# A helical minibinder on the surface of a thioredoxin

The surface covered by the binder offered exposed aromatic side chains, loops bearing both acidic and basic residues, and a greasy stretch near the N-terminus. It belonged to a thiol-disulfide isomerase/thioredoxin from Fibrobacteraceae, and the binder was a three-helix protein of 67 residues.

Target sequence: MKFFRPQILLFGVALALGLSACSDAQYDRIPEKVEGYEGVNLFVFHTSWCGYCNAELPTLKKIYAEYSPCGLHVIGVNEDDDEKTMLEFVKAREIPYPVVYWDFKLMKKFGHPRSIPTHFLIDSTGNIQMRQIGLLNEKILRTQIEKALDVTHCRP

Starting binder: QSEEEEEKEKIQFEIYRVVRRIFSKNGFDSDAYHRAIAAVEDEFEELSDPEEYRAFLRAVEALEAAQ

Folding the sequences together gives this model.
Amino acid sequence: MKFFRPQILLFGVALALGLSACSDAQYDRIPEKVEGYEGVNLFVFHTSWCGYCNAELPTLKKIYAEYSPCGLHVIGVNEDDDEKTMLEFVKAREIPYPVVYWDFKLMKKFGHPRSIPTHFLIDSTGNIQMRQIGLLNEKILRTQIEKALDVTHCRP
Amino acid sequence: QSEEEEEKEKIQFEIYRVVRRIFSKNGFDSDAYHRAIAAVEDEFEELSDPEEYRAFLRAVEALEAAQ
């Protein structure tokens, strides 16, 4: 068997398991706008096995309940290994907002968010008003939601 | 965007999914995952036609199968 340079592709991925990568998330070239959604939208990229994703879920449910009457849409973007895992998670955790399975169309809109959870607050003009990686900061998120909705607080 | 570029992007998407599956199975190591994604993205810069991308996908799938 010839020792091909293309075989270093497989070897390169295995070596990356042991190599220190630069912290360049440049391939997550986040567009300035996300189109195709009406109103103010909070997108939450997550998986069922992610500790921070599970830990923030009660807060996300409260935010959805409190702000959806004022026009906030919340959309979970699930990155589990298969859709069956996603559907079981949504049912088991009683997630009240829509959850979609991460697909190619979403990657074109958001790029490849490498970290989970990742939150995108998209305002009514399609601008990314907030992008937050890691465990949700509730106070910051509420402030940004109210700014995007143009309210001082939301009442049902 | 050309049909060829879109095909490459779809194959890239599938490669990302396979790499994530590899790392999601036995205690997710975030640092190792980020290093693997960086290496994958560096390799994307070396590839040009869709068949090269498909060969890369097959190589990553073979790595998944071997674990």

All structures and outcomes here were computed, and no affinity was measured. Each trial placed one or more mutations on the best binder so far, called the current lead, and compared the variant with it.

## The first helix and its neighbours

Trial 1 combined Glu6→Met, Glu9→Ile and Ser24→Asn, and under these mutations interaction with the target was predicted to be disfavoured. Both glutamates, on helix 1, had rested against the target's Phe104, while Ser24, farther along, had touched target Trp49 and hydrogen-bonded to target Asp81. Greasier neighbours might seem to suit a phenylalanine, but the variant could not be docked reliably, leaving the cause open.

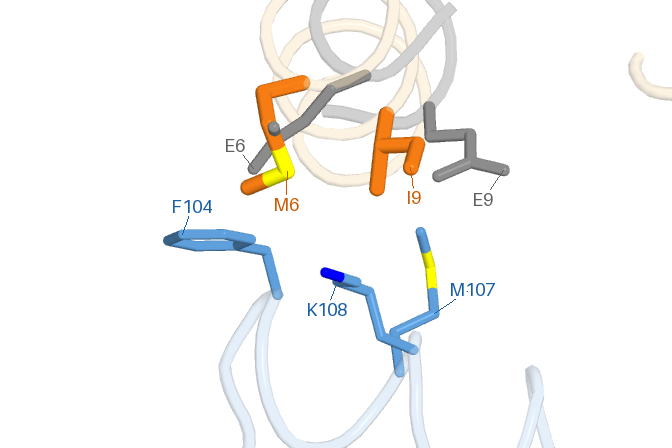
Glu9→Ile and Glu6→Met near target Phe104, Met107 and Lys108, with old side chains in gray, new ones in orange and target residues in blue. Dashes in these pictures mark polar contacts in a single prediction; only those that persist from model to model count as bonds in the text.

Trial 2 made Glu6→Tyr, Arg20→Ile and Ile37→Lys, and against the current lead it lost on predicted affinity. Arg20 had formed a salt bridge with target Glu79, and Ile37, on helix 2, had lain against target His112 and Arg114. No dependable model emerged, but removing a charge pair and putting a cation beside an arginine were both plausible costs.

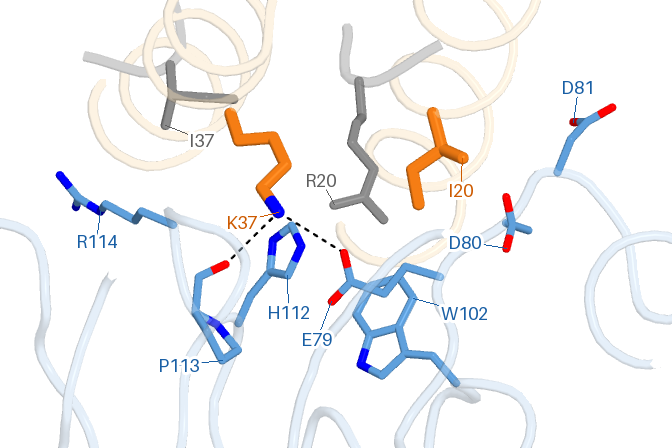
Arg20→Ile and Ile37→Lys with target residues including Glu79, His112 and Arg114.

The Ala39→Gln variant of trial 3 was expected to bind about as well as the current lead. On helix 2, the alanine had grazed target Ala16, and the glutamine grazed target Leu10 and Phe11 instead. The binder moved and its Leu63 left target Val13, apparently at little cost. The starting design remained the lead.

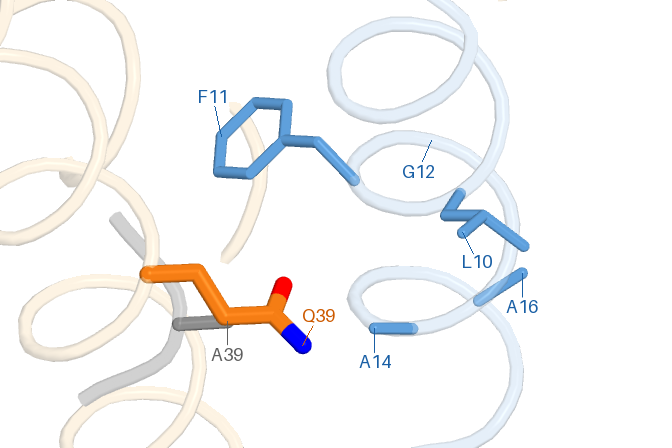
Ala39→Gln near target Leu10, Phe11 and Ala16.

Trial 4 paired Phe13→Lys with Glu41→Trp, and one would have expected it to bind far more weakly than the current lead. Phe13, in the middle of helix 1, had nestled among the target's Trp102, Asp103, Phe104 and Met107, while Glu41 on helix 2 had formed a salt bridge with target Arg114. The variant's position was uncertain. Either a charge in that largely nonpolar patch or the missing ion pair could have been responsible.

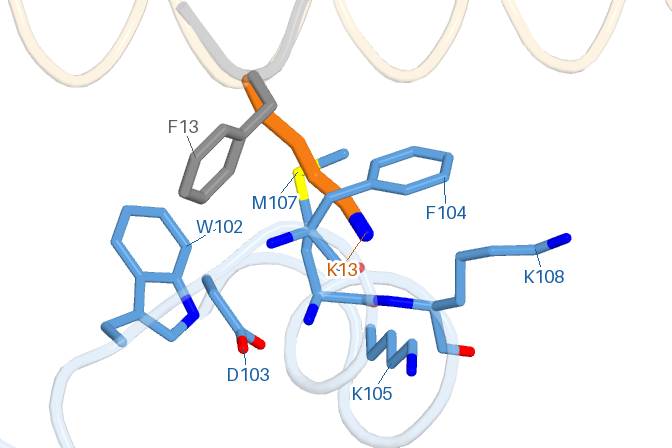
Phe13→Lys, laid onto the earlier design's pose, with target Trp102, Asp103, Phe104 and Met107.

## Around the edges of the interface

Trial 5 considered Arg21→Ile, Glu43→Asn and Phe56→Tyr, which together greatly worsened predicted binding. Arg21 had leaned on target Asp81, Glu43 on target Leu9, and Phe56, from helix 3, on target Leu9 and Val13. The mutations removed a cation beside an acid and added a hydroxyl beside hydrocarbon, but without a trustworthy structure these effects could not be separated.

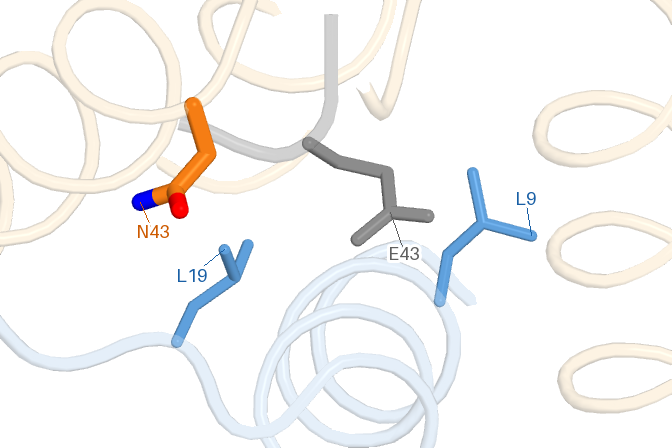
Glu43→Asn near target Leu9 and Leu19.

Trial 6 introduced Arg21→Glu, Phe28→Thr and Ala38→Glu, and the modelled variant bound less favourably than the current lead. The loop residue Phe28 had touched target Trp49, while Ala38 had no regular partner. Again the arrangement was unresolved, although a glutamate replacing Arg21 might have been repelled by target Asp81.

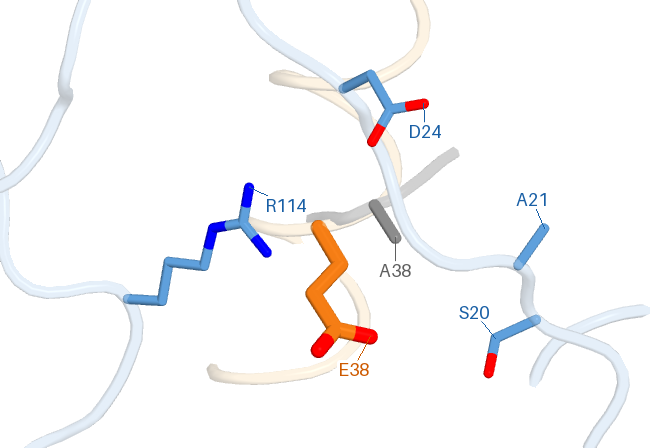
Ala38→Glu near target Ser20, Ala21, Asp24 and Arg114.

Under the Glu6→Asp, Phe28→Met and Arg35→Phe mutations of trial 7, the computed interaction was disfavoured. Asp6 exchanged contact with target Phe104 for a salt bridge to target Lys108. Met28, however, only brushed target Leu15 and Trp49, and Phe35 hardly reached target Ala21, on which the arginine had rested. As the binder shifted, its Tyr16 and Val40 gained packing, but Ser24 lost its hydrogen bond to target Asp81 and Leu63 left target Val13. The new ion pair seemed insufficient compensation.

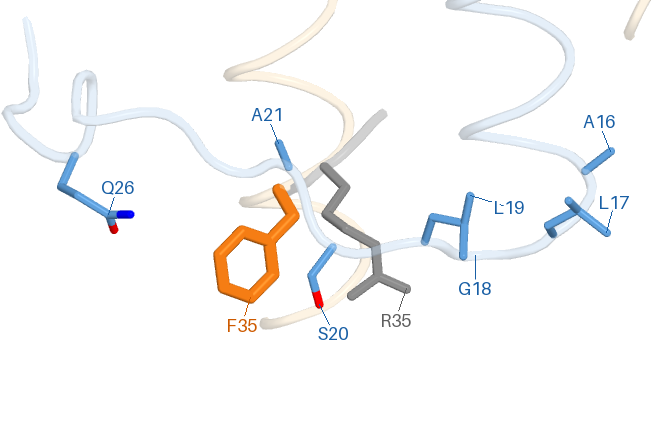
Arg35→Phe beside the target segment from Ala16 to Ala21.

## Helix 1 between Asp81 and Phe104

Trial 8 made Lys10→Arg and Ser24→Arg, and against the current lead it won on predicted affinity. Arg10 lay on target Phe104 much as the lysine had. In a somewhat altered pose, Arg24 kept the contact with target Trp49 and replaced the serine's hydrogen bond to target Asp81 with packing and a salt bridge. Arginine suits such a site, since its long, flat-ended side chain can lie against a ring while pairing with an acid, though neither mutation was tested alone. Both were carried forward.

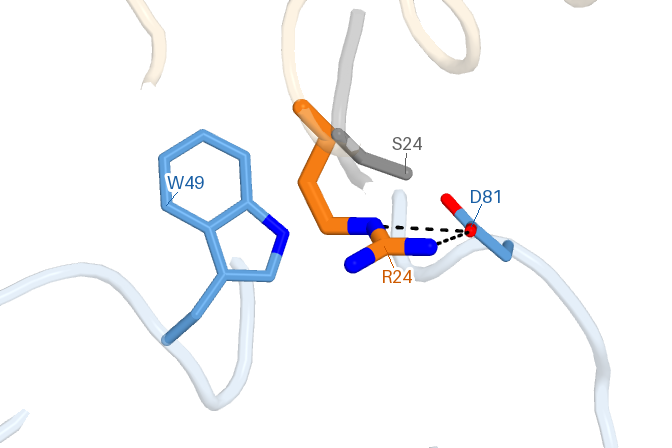
Ser24→Arg with target Trp49 and Asp81.

With Phe13→Tyr and Lys25→His, the variant of trial 9 was expected to bind far less tightly than the current lead. Lys25 had only skimmed target Asp81, whereas Phe13 had occupied the patch around target Trp102 and Met107. No credible complex was obtained. Taken with the earlier lysine, this suggested that position 13 tolerates polar groups poorly, although each replacement came with another mutation.

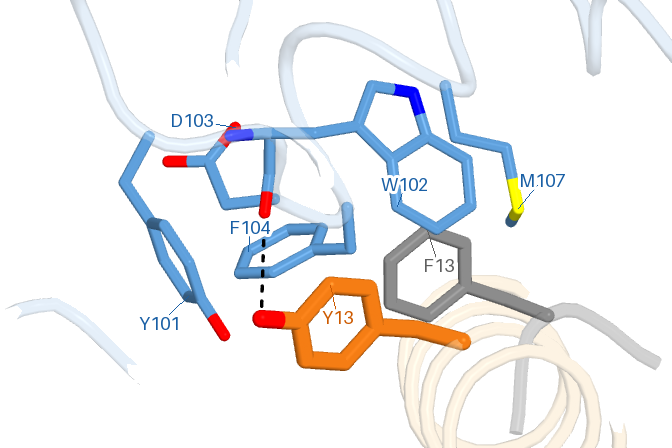
Phe13→Tyr with target Trp102, Asp103, Phe104 and Met107.

Trial 10 made only Glu9→Asp, and one would have expected much weaker binding than from the current lead. The shorter acid still touched target Phe104, but the binder moved and its Gln1 lost a hydrogen bond to target Lys108. So modest a change in contacts did not readily explain so large an effect.

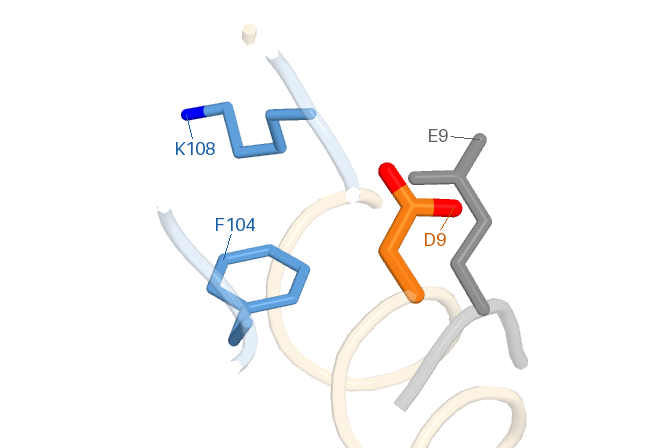
Glu9→Asp with target Phe104 and Lys108.

Trial 11 considered Arg17→Lys, Lys25→Arg and Leu63→Tyr, a set that sharply worsened predicted binding. Arg17 had hydrogen-bonded to target Tyr101, and the shorter lysine found no lasting partner. Position 25 stayed marginal, while on helix 3 Tyr63 traded target Ala16 for Val13 and Leu17. The binder's His34 gained a hydrogen bond to the backbone of target Arg114, but Arg24 stopped packing on target Asp81. Preserving charge was perhaps not enough to preserve the fit of helix 1.

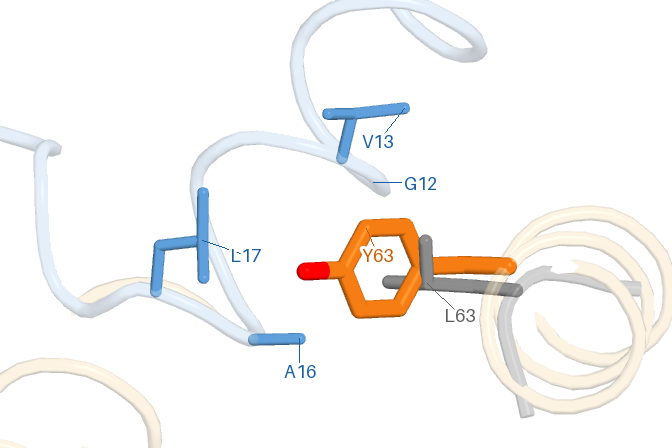
Leu63→Tyr near target Val13, Ala16 and Leu17.

Trial 12 carried Tyr16→Ala and Phe56→Trp, and in the modelled complex it bound less favourably than the current lead. Tyr16, on helix 1, had covered target Met107 and His112, which alanine could not reach. Trp56 settled on target Phe4, where the phenylalanine had just grazed target Phe11. The repositioned binder made some new contacts, but its Ile37 left target His112 and its Phe28 left target Trp49. Uncovering His112 was a plausible part of the cost.

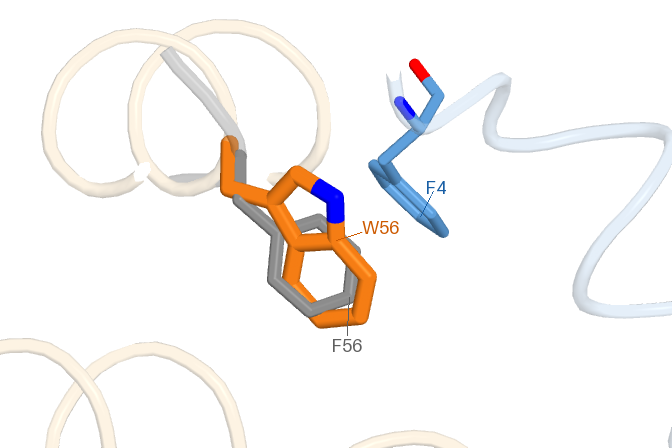
Phe56→Trp near target Phe4, with the old binder laid onto the new pose.

## The loops around Glu79 and His112

Under trial 13's Phe23→Val, Ala32→Leu and Ala38→Val, interaction with the target was predicted to be favoured. Positions 23 and 32 made no persistent contact before or after, and position 38 merely went from brushing target Ser23 to brushing Arg114. The gains lay elsewhere in a shifted pose: Arg20 hydrogen-bonded to the backbone of target Glu79, Ser30 met target Ser115, and Tyr33 hydrogen-bonded to target His112. The mutations may have acted by reseating the helices, and all three entered the current lead.

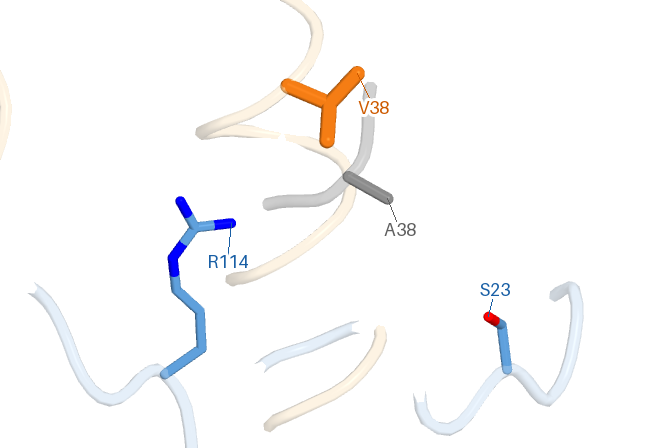
Ala38→Val near target Ser23 and Arg114.

Trial 14 tested Arg17→Tyr alone, and against the current lead it lost heavily on predicted affinity. The tyrosine abandoned the arginine's hydrogen bond to target Tyr101, instead packing on target Asp81 and Trp102 and bonding to the backbone of Asp81. Meanwhile the binder's Tyr33 and Ser30 came away from target His112 and Ser115. As with lysine, the link to Tyr101 vanished and the binder moved, suggesting that Arg17 helped set its orientation.

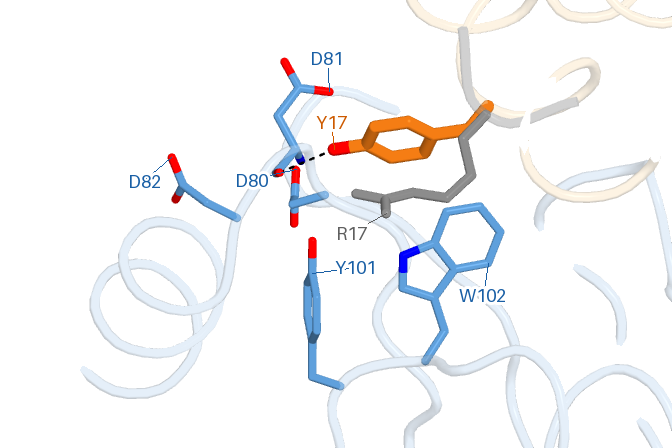
Arg17→Tyr with target Asp81, Tyr101 and Trp102.

The variant of trial 15, with Glu46→Asp, Leu47→Gln and Ala59→Trp, was expected to bind less tightly than the current lead. None of these positions, spread from the end of helix 2 to helix 3, held a contact before or after. The binder nevertheless shifted and lost the hydrogen bond from Arg20 to the backbone of target Glu79, so the effect was presumably indirect.

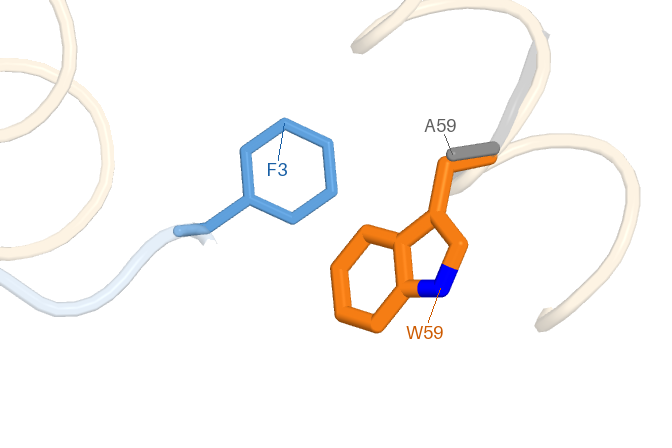
Ala59→Trp near target Phe3, with the old binder laid onto the new pose.

Trial 16 brought together Arg10→Val, Asp31→Gln and Ile37→Tyr, from which one would have expected far weaker binding than from the current lead. Val10 still touched target Phe104, Gln31 stayed clear of the target, and Tyr37 kept the isoleucine's partners, target His112 and Arg114. Nearby, Tyr33 switched from target His112 to Trp49 and Glu79, while Phe28 and Ser30 lost their contacts. The larger ring at position 37 may have fitted poorly, but the contacts did not single out a cause.

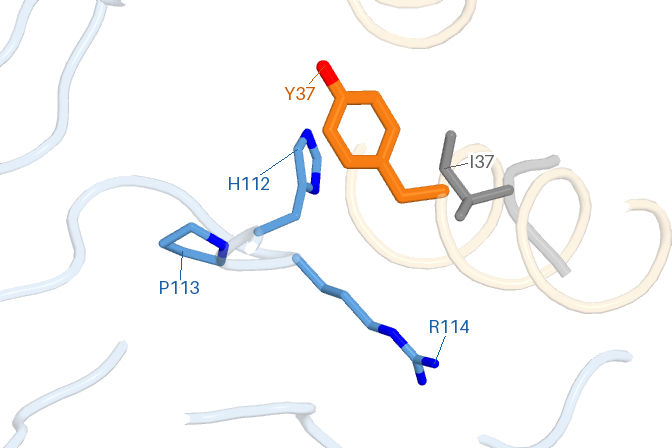
Ile37→Tyr with target His112, Pro113 and Arg114.

Trial 17 considered Gln1→Glu, Arg24→Ser and Leu32→Glu, which left predicted binding about the same. Position 1 lost a faint contact with target Lys108, position 32 stayed unengaged, and Ser24 offered target Asp81 a hydrogen bond in place of the salt bridge. Arg20 lost its salt bridge to target Glu79 but bonded to target His112. Val23 and Tyr33 took over target Trp49 from Arg24 and Phe28, which may have offset the losses. The lead was unchanged, but Arg24 did not appear indispensable.

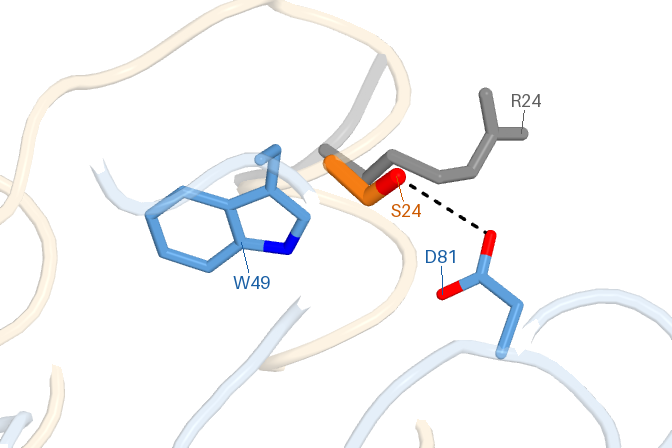
Arg24→Ser with target Trp49 and Asp81, the old binder being laid onto the new pose.

## Helix 2 and the flanks of the site

Trial 18 made Glu45→Arg, and in the modelled complex this variant bound more favourably than the current lead. Neither side chain, late in helix 2, made a stable contact. As the pose changed, Arg20 gained a hydrogen bond to target His112, Tyr33 left that histidine for target Trp49 and Ser115, and Ser30 let go of target Ser115. The mutation was retained, although how a peripheral charge reversal produced this rearrangement was unclear.

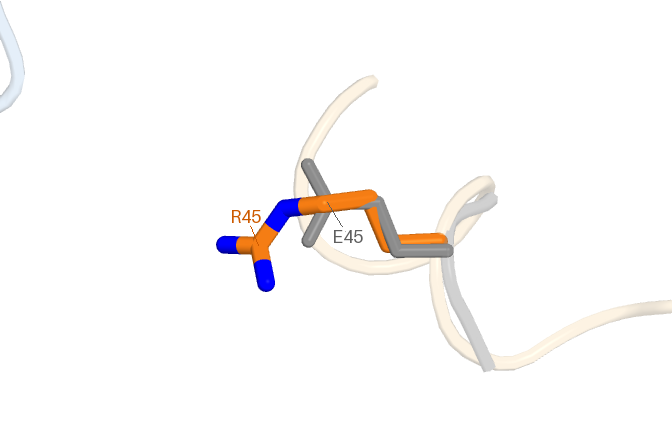
Glu45→Arg, with the old binder laid onto the new pose and no target residue near enough to draw.

Under the Glu9→Asp, Phe28→Gly and Glu43→Arg mutations of trial 19, the computed interaction was favoured. Asp9 preserved both the contact with target Phe104 and the salt bridge to target Lys108 that Glu9 had by then acquired. Gly28 grazed target Trp49 as the phenylalanine had, and Arg43 gave up a slight contact with target Leu9. Tyr33 gained hydrogen bonds to target Glu79 and the backbone of Pro113, and Arg20 packed on target His112. These gains seemingly outweighed losing Arg20's salt bridge and some packing by His34 and Leu63. All three mutations were kept. Since Glu9→Asp alone had fared so poorly in trial 10, its effect probably depended on the surrounding sequence.

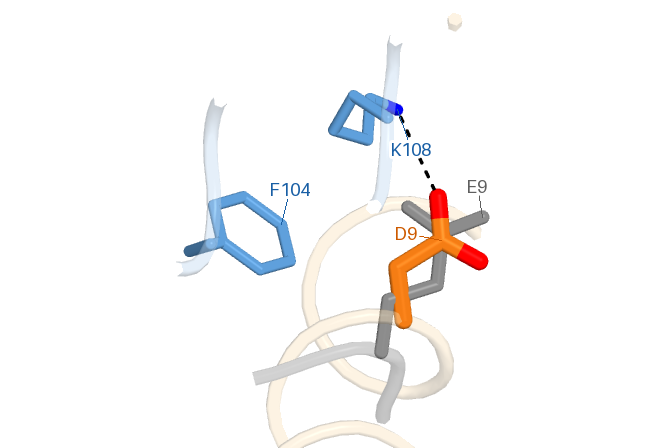
Glu9→Asp with target Phe104 and Lys108.

## The assembled interface

The variant from trial 19 was the best overall, with a confidently modelled interface and far better predicted binding than the starting design. It carried Glu9→Asp, Lys10→Arg, Phe23→Val, Ser24→Arg, Phe28→Gly, Ala32→Leu, Ala38→Val, Glu43→Arg and Glu45→Arg.

Final binder: QSEEEEEKDRIQFEIYRVVRRIVRKNGGDSDLYHRAIVAVEDRFRELSDPEEYRAFLRAVEALEAAQ

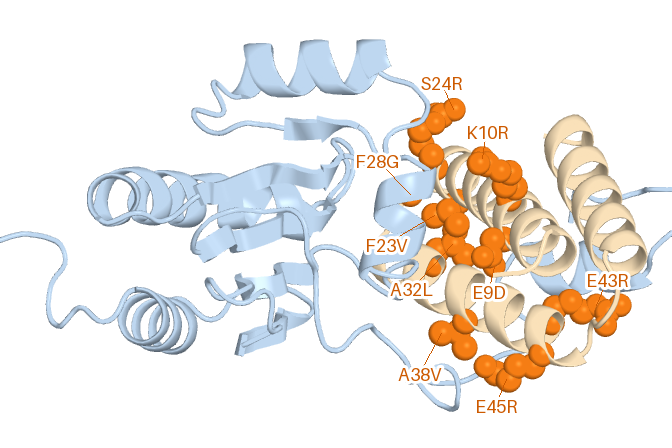
The final complex, with the target in pale blue, the binder in pale orange and side chains that differ from the start as orange spheres.

On helix 1, the predictions favoured two aromatic anchors: Phe13 against the target's Trp102, Phe104 and Met107, and Tyr16 over target Met107 and His112. Arginines served the polar surface, with Arg20 spanning target Glu79 and His112, and Arg21 and Arg24 beside target Asp81, although a variant with Ser24 did about as well. Arg17 was also worth keeping, even though it lacked a firm contact in the final model. Near the N-terminus, Gln1 and an acid at position 9 engaged target Lys108, while Arg10 lay on target Phe104.

On helix 2, the favoured design had Tyr33 packed between target Trp49 and the loop from Arg114 to Ile116, with hydrogen bonds to target Glu79 and the Pro113 backbone. His34 bonded to the same loop, and the aliphatic Ile37 and Val38 joined the acidic Glu41 around target Arg114. Arg45 was favoured despite ending up near that like charge.

The predictions argued against replacing Arg17 and, less directly because other mutations came along, against polar groups at position 13, truncation of Tyr16, lysine or tyrosine at position 37, and loss of the charges at positions 20, 21 and 41. Mutations away from the interface were predicted both to help and to harm, so each was best judged by how the whole binder then sat on the target.